# Building a minibinder against the Spiroplasma protease Prp

The target is the ribosomal-processing cysteine protease Prp from an unclassified Spiroplasma.

Target sequence: MIVIMVRFQIQRQQNNYYQVIVSGHSGFKAKGQDIVCSAVSAVVFGTLNALDRQCQDSISISVKDDIIIKVLEVQAVNQIVLNTMVYQLQTIAEQYPQNIEIKEI

Starting binder: SLKAAAEENKEYLATDEALSPDGLEAAFDEIERLIDQLAKEKGEEAAKGIKARAKNTREDFEDLLAKGDLDHQMGLFRQFLINLADSVIAQ

This is the structural model for those sequences.
């Protein structure tokens, strides 16, 4: 069984999120159903949709090799959405620490 | 009307047929046409931000398609297309 690790690199200054980089997300198509992979992908893609719908003028999303979320202008709504994503990922990481790495930079 | 055409694109995007590379390509083509129509009706400034979003979204889609990595992200691009249609409607 291949162990899938998805890594989140979070850039913050003075409690504000400015960038999130998600790497290893191509493992979401790993062979067999993986409950952790499904949970992480629901959180990430749901967050991207919420940002794109509610924060489109204040954030930039790139979905290529890595997923890159950049905060162009700090606003309450984009900070709440990103903070919610981080809380959800931390919740998953408590149960599955070998599959998720969250690192602040 | 522009709003009616955008609503029709959203209805198409909700179907199973739209959830395919060809279906999403067709939806991107229609969104671009609607954005051009928006620019004609309400001016380039009204369409500028939506146009840039559509261009960037399509670039990501085409890149993943070319790499064979699109399959489990098609739902995300369907949602991004719906959001673009709603942005056209809101203008």
């Amino acid at each position: 069984m291949i162990v899938i690790m998805v890594r989140f690199q979070i850039q913050r200054q003075q409690n504000n999120y400015y960038q999130v980089i998600v790497s290893g997300h191509s493992g979401f198509k790993a062979k067999g159903q993986d409950i952790v992979c499904s949970a992480v992908s629901a959180v990430v893609f749901g967050t991207l949709n919420a940002l794109d719908r509610q924060c489109q003028d204040s954030i930039s999303i790139s979905v290529k090799d890595d997923i890159i979320i950049k905060v162009l202008e700090v606003q309450a709504v984009n900070q709440i959405v990103l903070n919610t994503m981080v809380y959800q990922l931390q919740t998953i990481a408590e149960q599955y620490p070998q599959n998720i790495e969250i690192k602040e930079i | 009307s522009l709003k009616a055409a955008a609503e029709e694109n959203k209805e198409y995007l909700a179907t199973d047929e739209a959830l395919s590379p060809d279906g999403l390509e067709a939806a991107f083509d229609e969104i671009e046409r609607l954005i051009d129509q928006l620019a004609k009706e309400k001016g380039e400034e009204a369409a500028k931000g939506i146009k840039a979003r559509a261009k960037n979204t399509r670039e990501d889609f085409e890149d993943l398609l070319a790499k064979g990595d699109l399959d489990h992200q098609m739902g995300l691009f369907r949602q991004f297309l719906i959001n673009l249609a709603d942005s056209v409607i809101a203008q």

Every structure and every effect described here was computed from models of the interface; none was measured in an experiment.

## G75R

The first mutant carried a single edit, G75R, in helix 4 of the binder. G75 made no lasting contact with the target, so the edit put a long, positively charged side chain where there had been none.

The modelled interaction stayed about as strong as before, and the starting design remained the best design so far. R75 found no steady partner on the target either, which probably explains why so large a change in side chain mattered so little. Nearby contacts shifted a little: the binder's Q73 gained an H-bond to the target's H25, while Q79 lost its H-bond to N49.

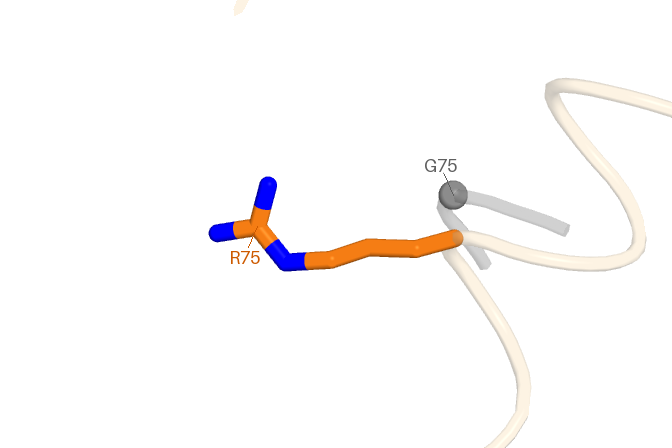
Close-up of G75R, with the old side chain in gray and the new one in orange; no target residue, which would be blue, is close enough to be drawn. These views use one predicted model apiece and draw its polar contacts as dashes; a bond that most other predictions lack is treated as absent in the text.

## R53K + E59Q + L64P + F80R

This mutant changed three residues in helix 3 and one in helix 4. Binder R53 lay against the target's Q56, and E59 touched nothing steadily. L64 rested on V63 and K64, and F80 covered L48 and D52.

The modelled interaction became far weaker, and the edits were dropped. The binder could no longer be placed on the target with confidence, so no new contacts can be read. One likely contributor is P64, because proline tends to disrupt a helix, but the four edits were not separated.

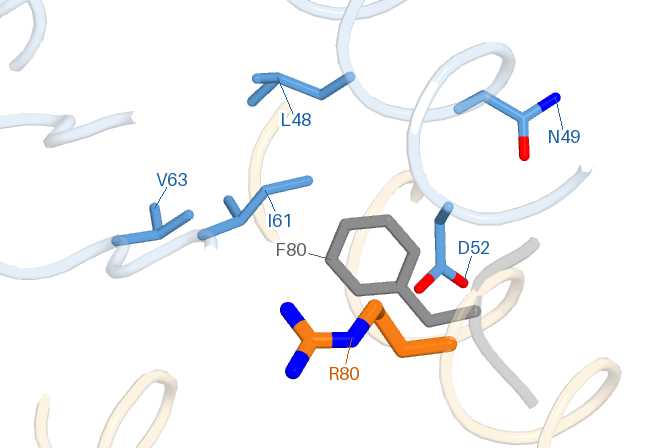
Close-up of F80R, with target residues L48, N49, D52, I61 and V63.

## L76Y + Q79S

Both edits fell in helix 4. L76 sat against the target's F45, L48 and V63, a nonpolar patch, and Q79 both touched N49 and formed an H-bond with it.

The modelled interaction became far weaker, so the best design so far did not change. Y76 still reached the same three target residues. S79 made only slight contact with N49, probably because serine is shorter than glutamine. Elsewhere, binder F80 lost its contact with L48 and S87 its H-bond to Q56. These losses look modest beside so large a drop, and the contacts do not fully explain it.

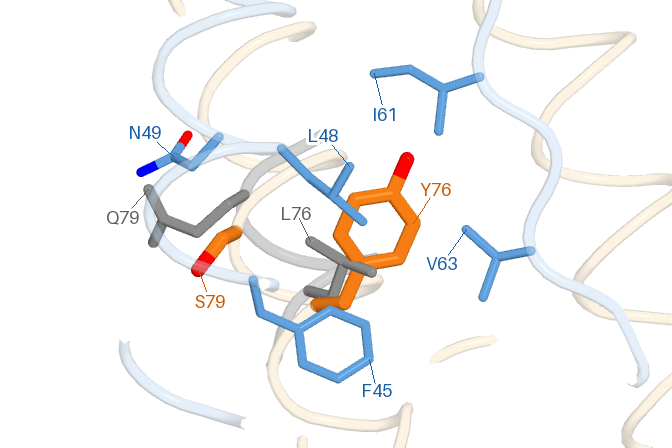
Close-up of L76Y + Q79S, with target residues F45, L48, N49, I61 and V63.

## D63T + G68L + Q73T + N83F

Here the edits were spread over helix 3, the loop after it and helix 4. D63 sat near the target's D65, which is also negative. G68 grazed K29, and Q73 lay against F45. N83 was the busiest of the four, with H-bonds to N49, D52 and R53 of the target.

The modelled interaction became far weaker, and none of the edits was kept. The placement was again too uncertain to show what the new residues touched. Phenylalanine cannot form the side-chain H-bonds that N83 made, which may be part of the cause, although the other three edits could also have contributed.

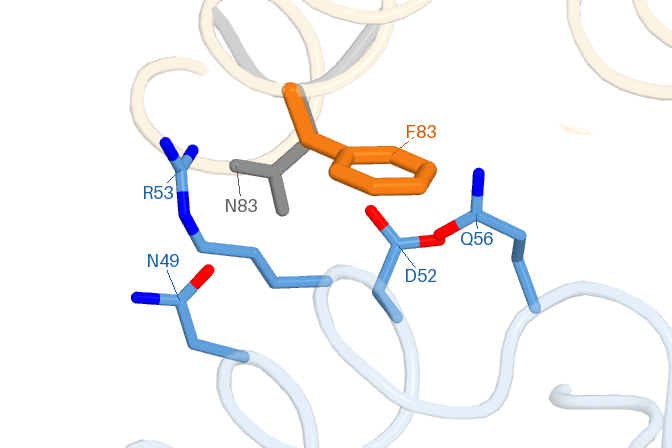
Close-up of N83F, with the mutant laid onto the earlier design's pose and target residues N49, D52, R53 and Q56.

## Q73L

This mutant isolated one position in helix 4. Q73 lay against the target's F45, a polar side chain against an aromatic ring.

The modelled interaction got stronger, and Q73L was carried forward in the new best design so far. L73 kept its contact with F45 and added V63. Leucine probably suits this spot because it is nonpolar, like both of those neighbors. The binder's H72 also gained contact with H25, including H-bonds to its side chain and backbone, while L76 lost touch with V63.

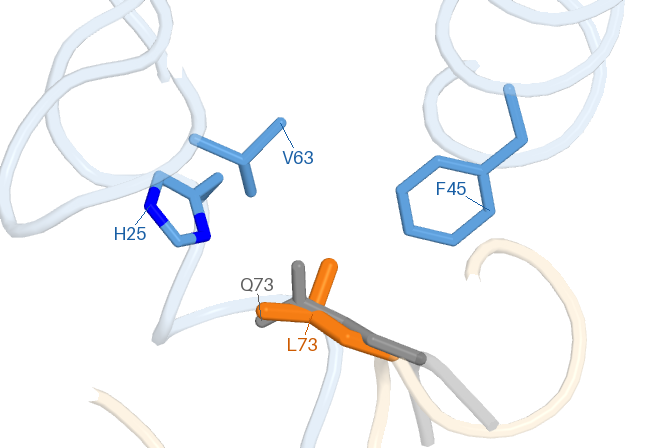
Close-up of Q73L, with target residues H25, F45 and V63.

## D63E + L64N

These two edits were neighbors in helix 3. D63 made only slight contact with the target's K64, and L64 rested on V63.

The modelled interaction got stronger again, and both edits were carried forward. E63 formed a salt bridge with K64, though it also sat near the negative D65. The side chain of N64 formed an H-bond to the backbone of V63. A likely reason for the gain is that both new side chains offered polar partners to this edge of the target, but the pair was tested together and the credit cannot be divided.

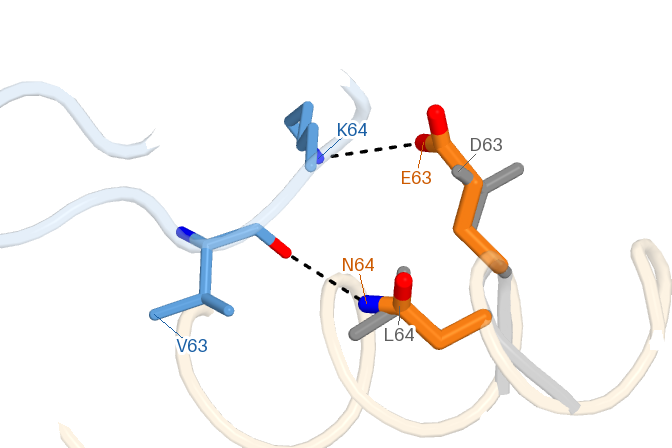
Close-up of D63E + L64N, with target residues V63 and K64.

## N83D

This edit changed N83 in helix 4 by itself. N83 held H-bonds to the target's N49, D52 and R53 and lay against the last two.

The modelled interaction got weaker, and N83 was retained. D83 gained a salt bridge with the target's R53, but the three H-bonds were gone. The new negative charge also sat close to D52, and repulsion there probably outweighed the attraction to R53.

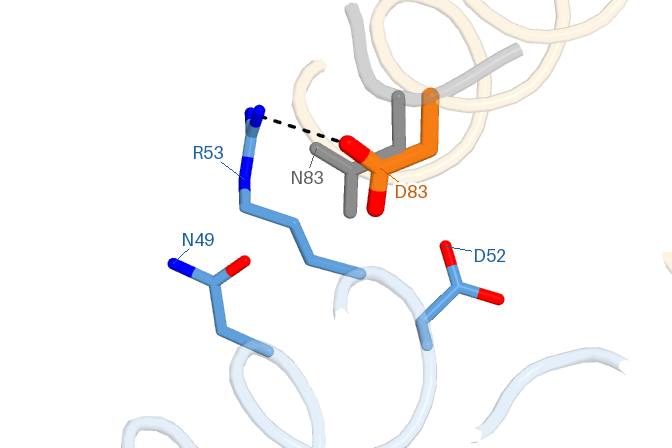
Close-up of N83D, with target residues N49, D52 and R53.

## E63D + L65K

This mutant returned position 63 to the shorter acid and changed its near neighbor in helix 3. E63 had contact and a salt bridge with the target's K64, while L65 touched nothing steadily.

The modelled interaction was essentially unchanged, and the best design so far stood. D63 lost the salt bridge and stayed near the like-charged D65, and K65 found no partner. The salt bridge from E63 may therefore add little by itself, although an effect of L65K could have masked its loss.

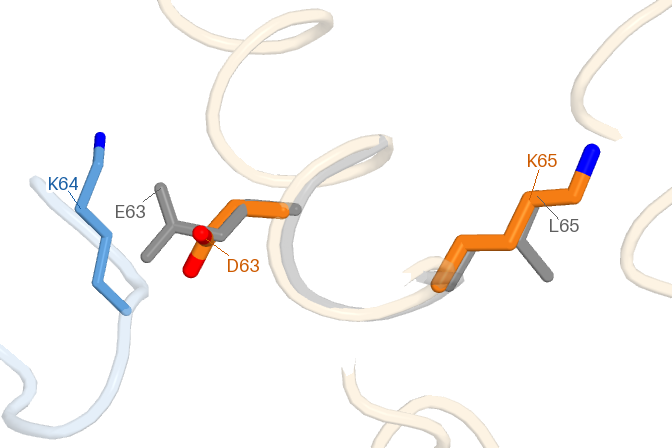
Close-up of E63D + L65K, with target residue K64.

## E59Q + K67R + Q79L + F80P

Two edits lay in helix 3 and two in helix 4. E59 made slight contact with the target's K64, and K67 formed a salt bridge with D65. Q79 lay against N49, and F80 covered L48 and D52.

The modelled interaction became far weaker, and all four edits were set aside. No new contact can be trusted, because the binder's placement was lost. P80 is a plausible culprit, since proline fits poorly within a helix and also removes the aromatic ring, but the other edits came with it.

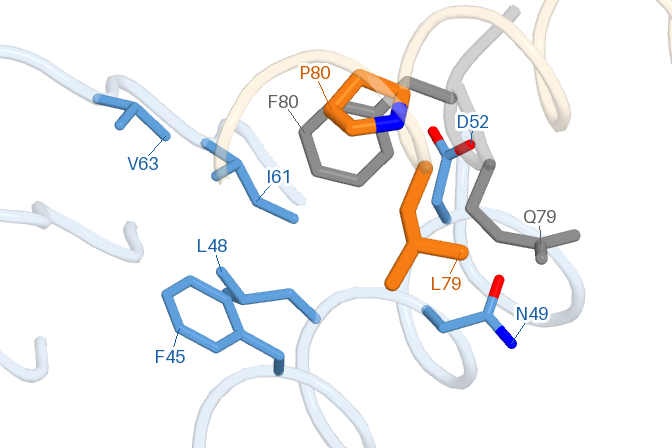
Close-up of Q79L + F80P, with target residues F45, L48, N49, D52, I61 and V63.

## Q37E + E63D + H72D + L73V

Q37, in helix 2, was away from the target. E63 paired with the target's K64. H72, at the start of helix 4, touched H25, S26, F28 and K29 and formed H-bonds to H25, while L73 covered H25, F45 and V63.

The modelled interaction held about level, and the edits were not carried forward. D72 kept an H-bond to H25 and contact with K29. The smaller V73 reached only F45, and D63 touched K64 without a salt bridge. The binder's D60 and D69 also lost their salt bridges, with K64 and K29, while D71 gained contact with K29. The contacts do not explain why so many losses cost so little.

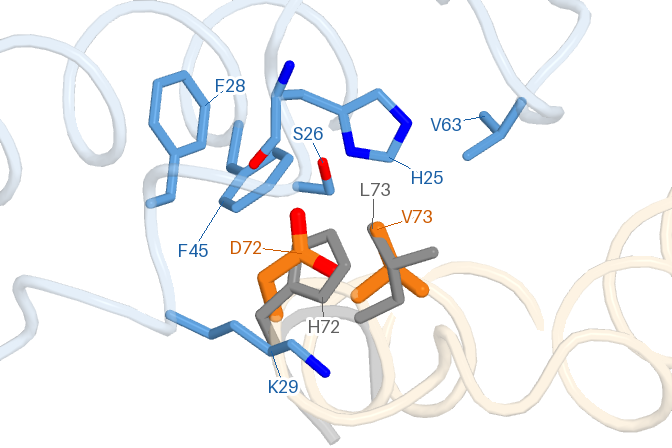
Close-up of H72D + L73V, with target residues H25, S26, F28, K29, F45 and V63.

## R53E + N64Q + F77K + F80H

Binder R53 lay against the target's Q56, and N64 held its H-bond to the backbone of V63. In helix 4, F77 rested on V63, and F80 on L48 and D52.

The modelled interaction became far weaker, and the best design so far was kept. The model gave no dependable placement from which to read new contacts. F77K may have hurt by putting a charge where a nonpolar ring had met V63, though the mutant does not isolate it.

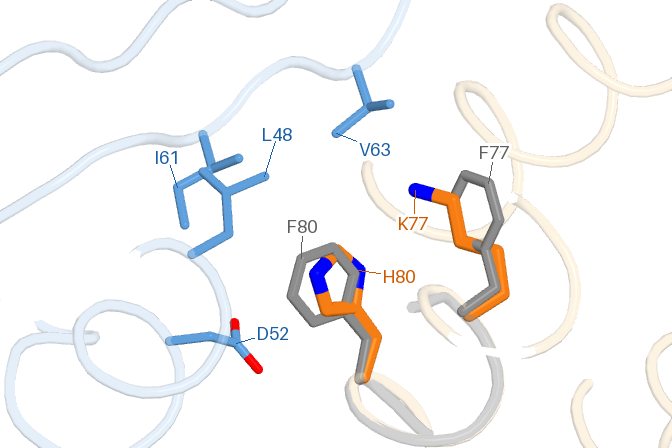
Close-up of F77K + F80H, with the mutant laid onto the earlier design's pose and target residues L48, D52, I61 and V63.

## D69L + H72F + L73E + L81I

D69, in the loop before helix 4, formed a salt bridge with the target's K29. H72 had its H-bonds to H25, L73 lay against H25, F45 and V63, and L81 faced no steady partner.

The modelled interaction became far weaker, and the edits were rejected. F72 turned to S41, A42 and F45, and L69 only grazed K29. E73 touched F45 alone; a charged side chain is probably a poor match for that ring. The binder's G68 gained a backbone H-bond to K29 and L70 gained contact with it, but L76 lost V63. The shares of the four edits remain unknown.

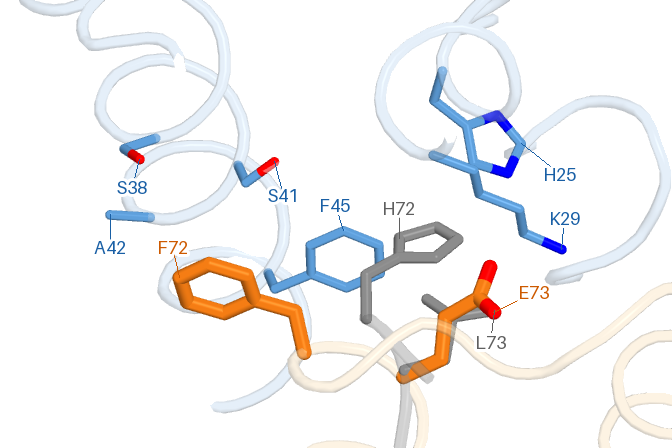
Close-up of H72F + L73E, with the old binder laid onto the new pose and target residues H25, K29, S38, S41, A42 and F45.

## Q79L

This edit stood alone in helix 4, where Q79 now lay against the target's N49 without an H-bond.

The modelled interaction barely moved, and Q79 stayed in the best design so far. L79 touched N49 as well. Since the old contact did not rely on an H-bond, leucine could probably replace it at little cost.

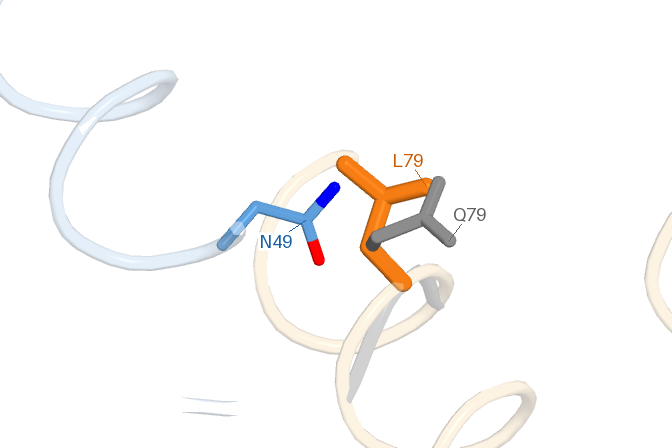
Close-up of Q79L, with target residue N49.

## D60T + F80K + N83Q + S87N

D60, in helix 3, formed a salt bridge with the target's K64 and an H-bond to the backbone of V63. The other three edits were in helix 4: F80 covered L48 and D52, N83 held its H-bonds to N49, D52 and R53, and S87 had one to Q56.

The modelled interaction became far weaker, and nothing was carried forward. With the placement uncertain, the new contacts are unknown. Threonine has no charge with which to pair with K64, which may have contributed, but three other contact positions changed too.

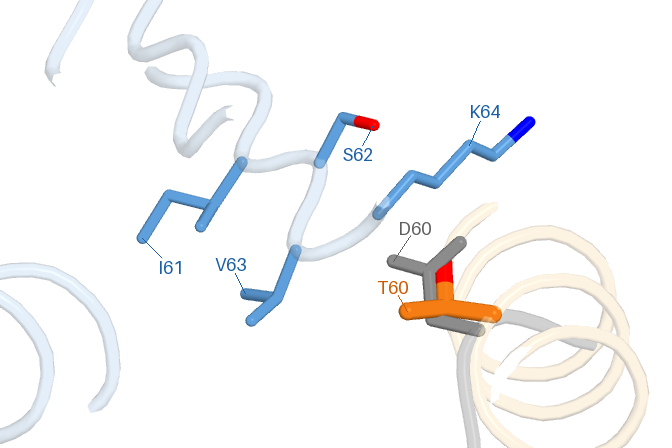
Close-up of D60T, with target residues I61, S62, V63 and K64.

## R53K + N83K

Binder R53 lay against the target's Q56, and N83 kept its three H-bonds to N49, D52 and R53.

The modelled interaction became far weaker, and both original residues stayed. The binder again lacked a trustworthy placement. K83 would bring a positive charge toward the target's R53, a likely source of repulsion, though R53K was not tested separately.

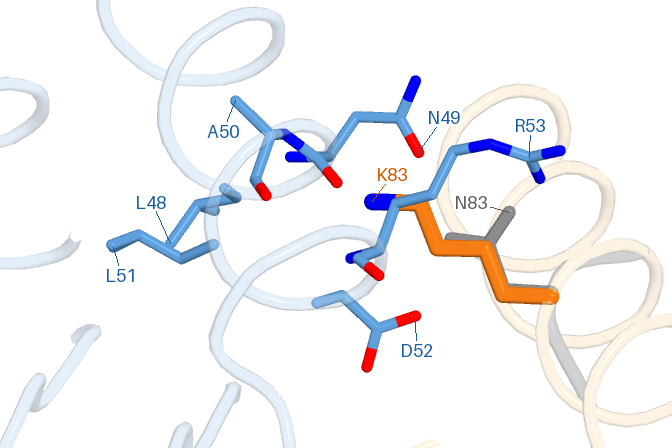
Close-up of N83K, with the mutant laid onto the earlier design's pose and target residues L48, N49, A50, L51, D52 and R53.

## F80Y

This edit added only a hydroxyl group to the ring at position 80 in helix 4. F80 lay against the target's L48 and D52.

The modelled interaction got weaker, and F80 was kept. Y80 still touched D52 but lost L48, and the binder's F77 lost V63. The added polar group probably suits the nonpolar L48 less well than a plain ring does.

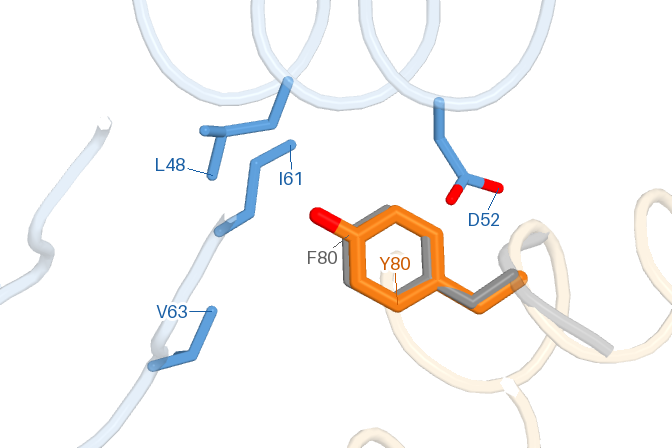
Close-up of F80Y, with target residues L48, D52, I61 and V63.

## A27G + L70D + H72F + G75R

A27, in helix 2, L70, in the loop, and G75, in helix 4, had no steady contact with the target. H72 touched H25, S26, F28 and K29 and held its H-bonds to H25.

The modelled interaction got stronger, and all four edits were carried forward. F72 gave up the H-bonds and settled against F28, S41, V44 and F45, a largely nonpolar group that probably suits an aromatic ring. R75 touched F45, D70 made slight contact with H25, S26 and K29, and G27 touched nothing. D69 lost its salt bridge with K29. The gain belongs to the set, since no mutant separated the edits in this setting.

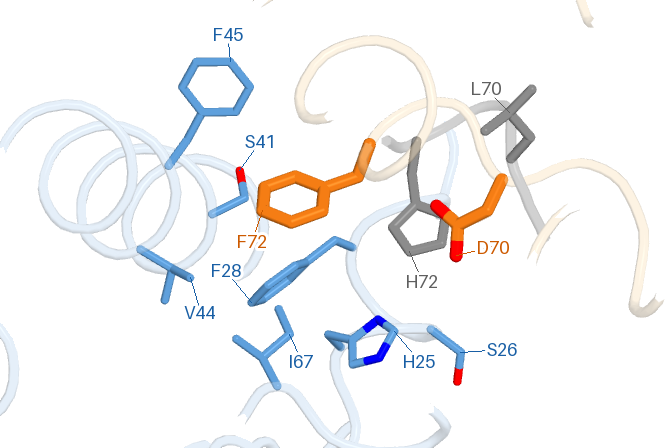
Close-up of L70D + H72F, with target residues H25, S26, F28, S41, V44, F45 and I67.

## The final design

This last mutant was the overall best, with a modelled interaction far stronger than that of the starting design. It combines A27G, D63E, L64N, L70D, H72F, Q73L and G75R.

Final binder: SLKAAAEENKEYLATDEALSPDGLEAGFDEIERLIDQLAKEKGEEAAKGIKARAKNTREDFEENLAKGDDDFLMRLFRQFLINLADSVIAQ

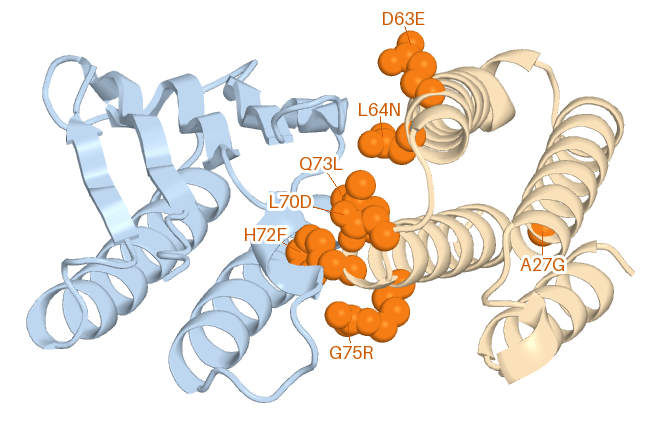
The whole final complex, with the target in pale blue, the binder in pale orange and the side chains that differ from the start as orange spheres.

## What this target wants from a binder

The predictions favor a nonpolar face on helix 4 of the binder. At position 73, leucine was better than glutamine when tested alone, and it sits near the target's H25, F45 and V63. Position 80 favors phenylalanine, since even tyrosine was predicted to be weaker. L76 and F77 also fill this face, though their replacements were tested only in combinations. Phenylalanine at position 72 can work, as the final design shows, but it also appeared in a mutant that fared far worse.

Position 83 favors asparagine, whose uncharged, polar side chain meets N49, D52 and R53 of the target. Aspartate was weaker when tested alone, and lysine, glutamine and phenylalanine appeared only in combinations that fared far worse.

On helix 3, polar and acidic side chains suit the edge around V63 and K64. D60 and N64 both reach the backbone of V63, and D60 pairs with K64. The choice between aspartate and glutamate at position 63 seems less critical. K67 offers a positive charge to D65.

The predictions advise against proline within helices 3 and 4 and against charge at positions 73, 77 and 80, though these warnings come from combined edits. Position 79 is more forgiving: leucine matched glutamine there.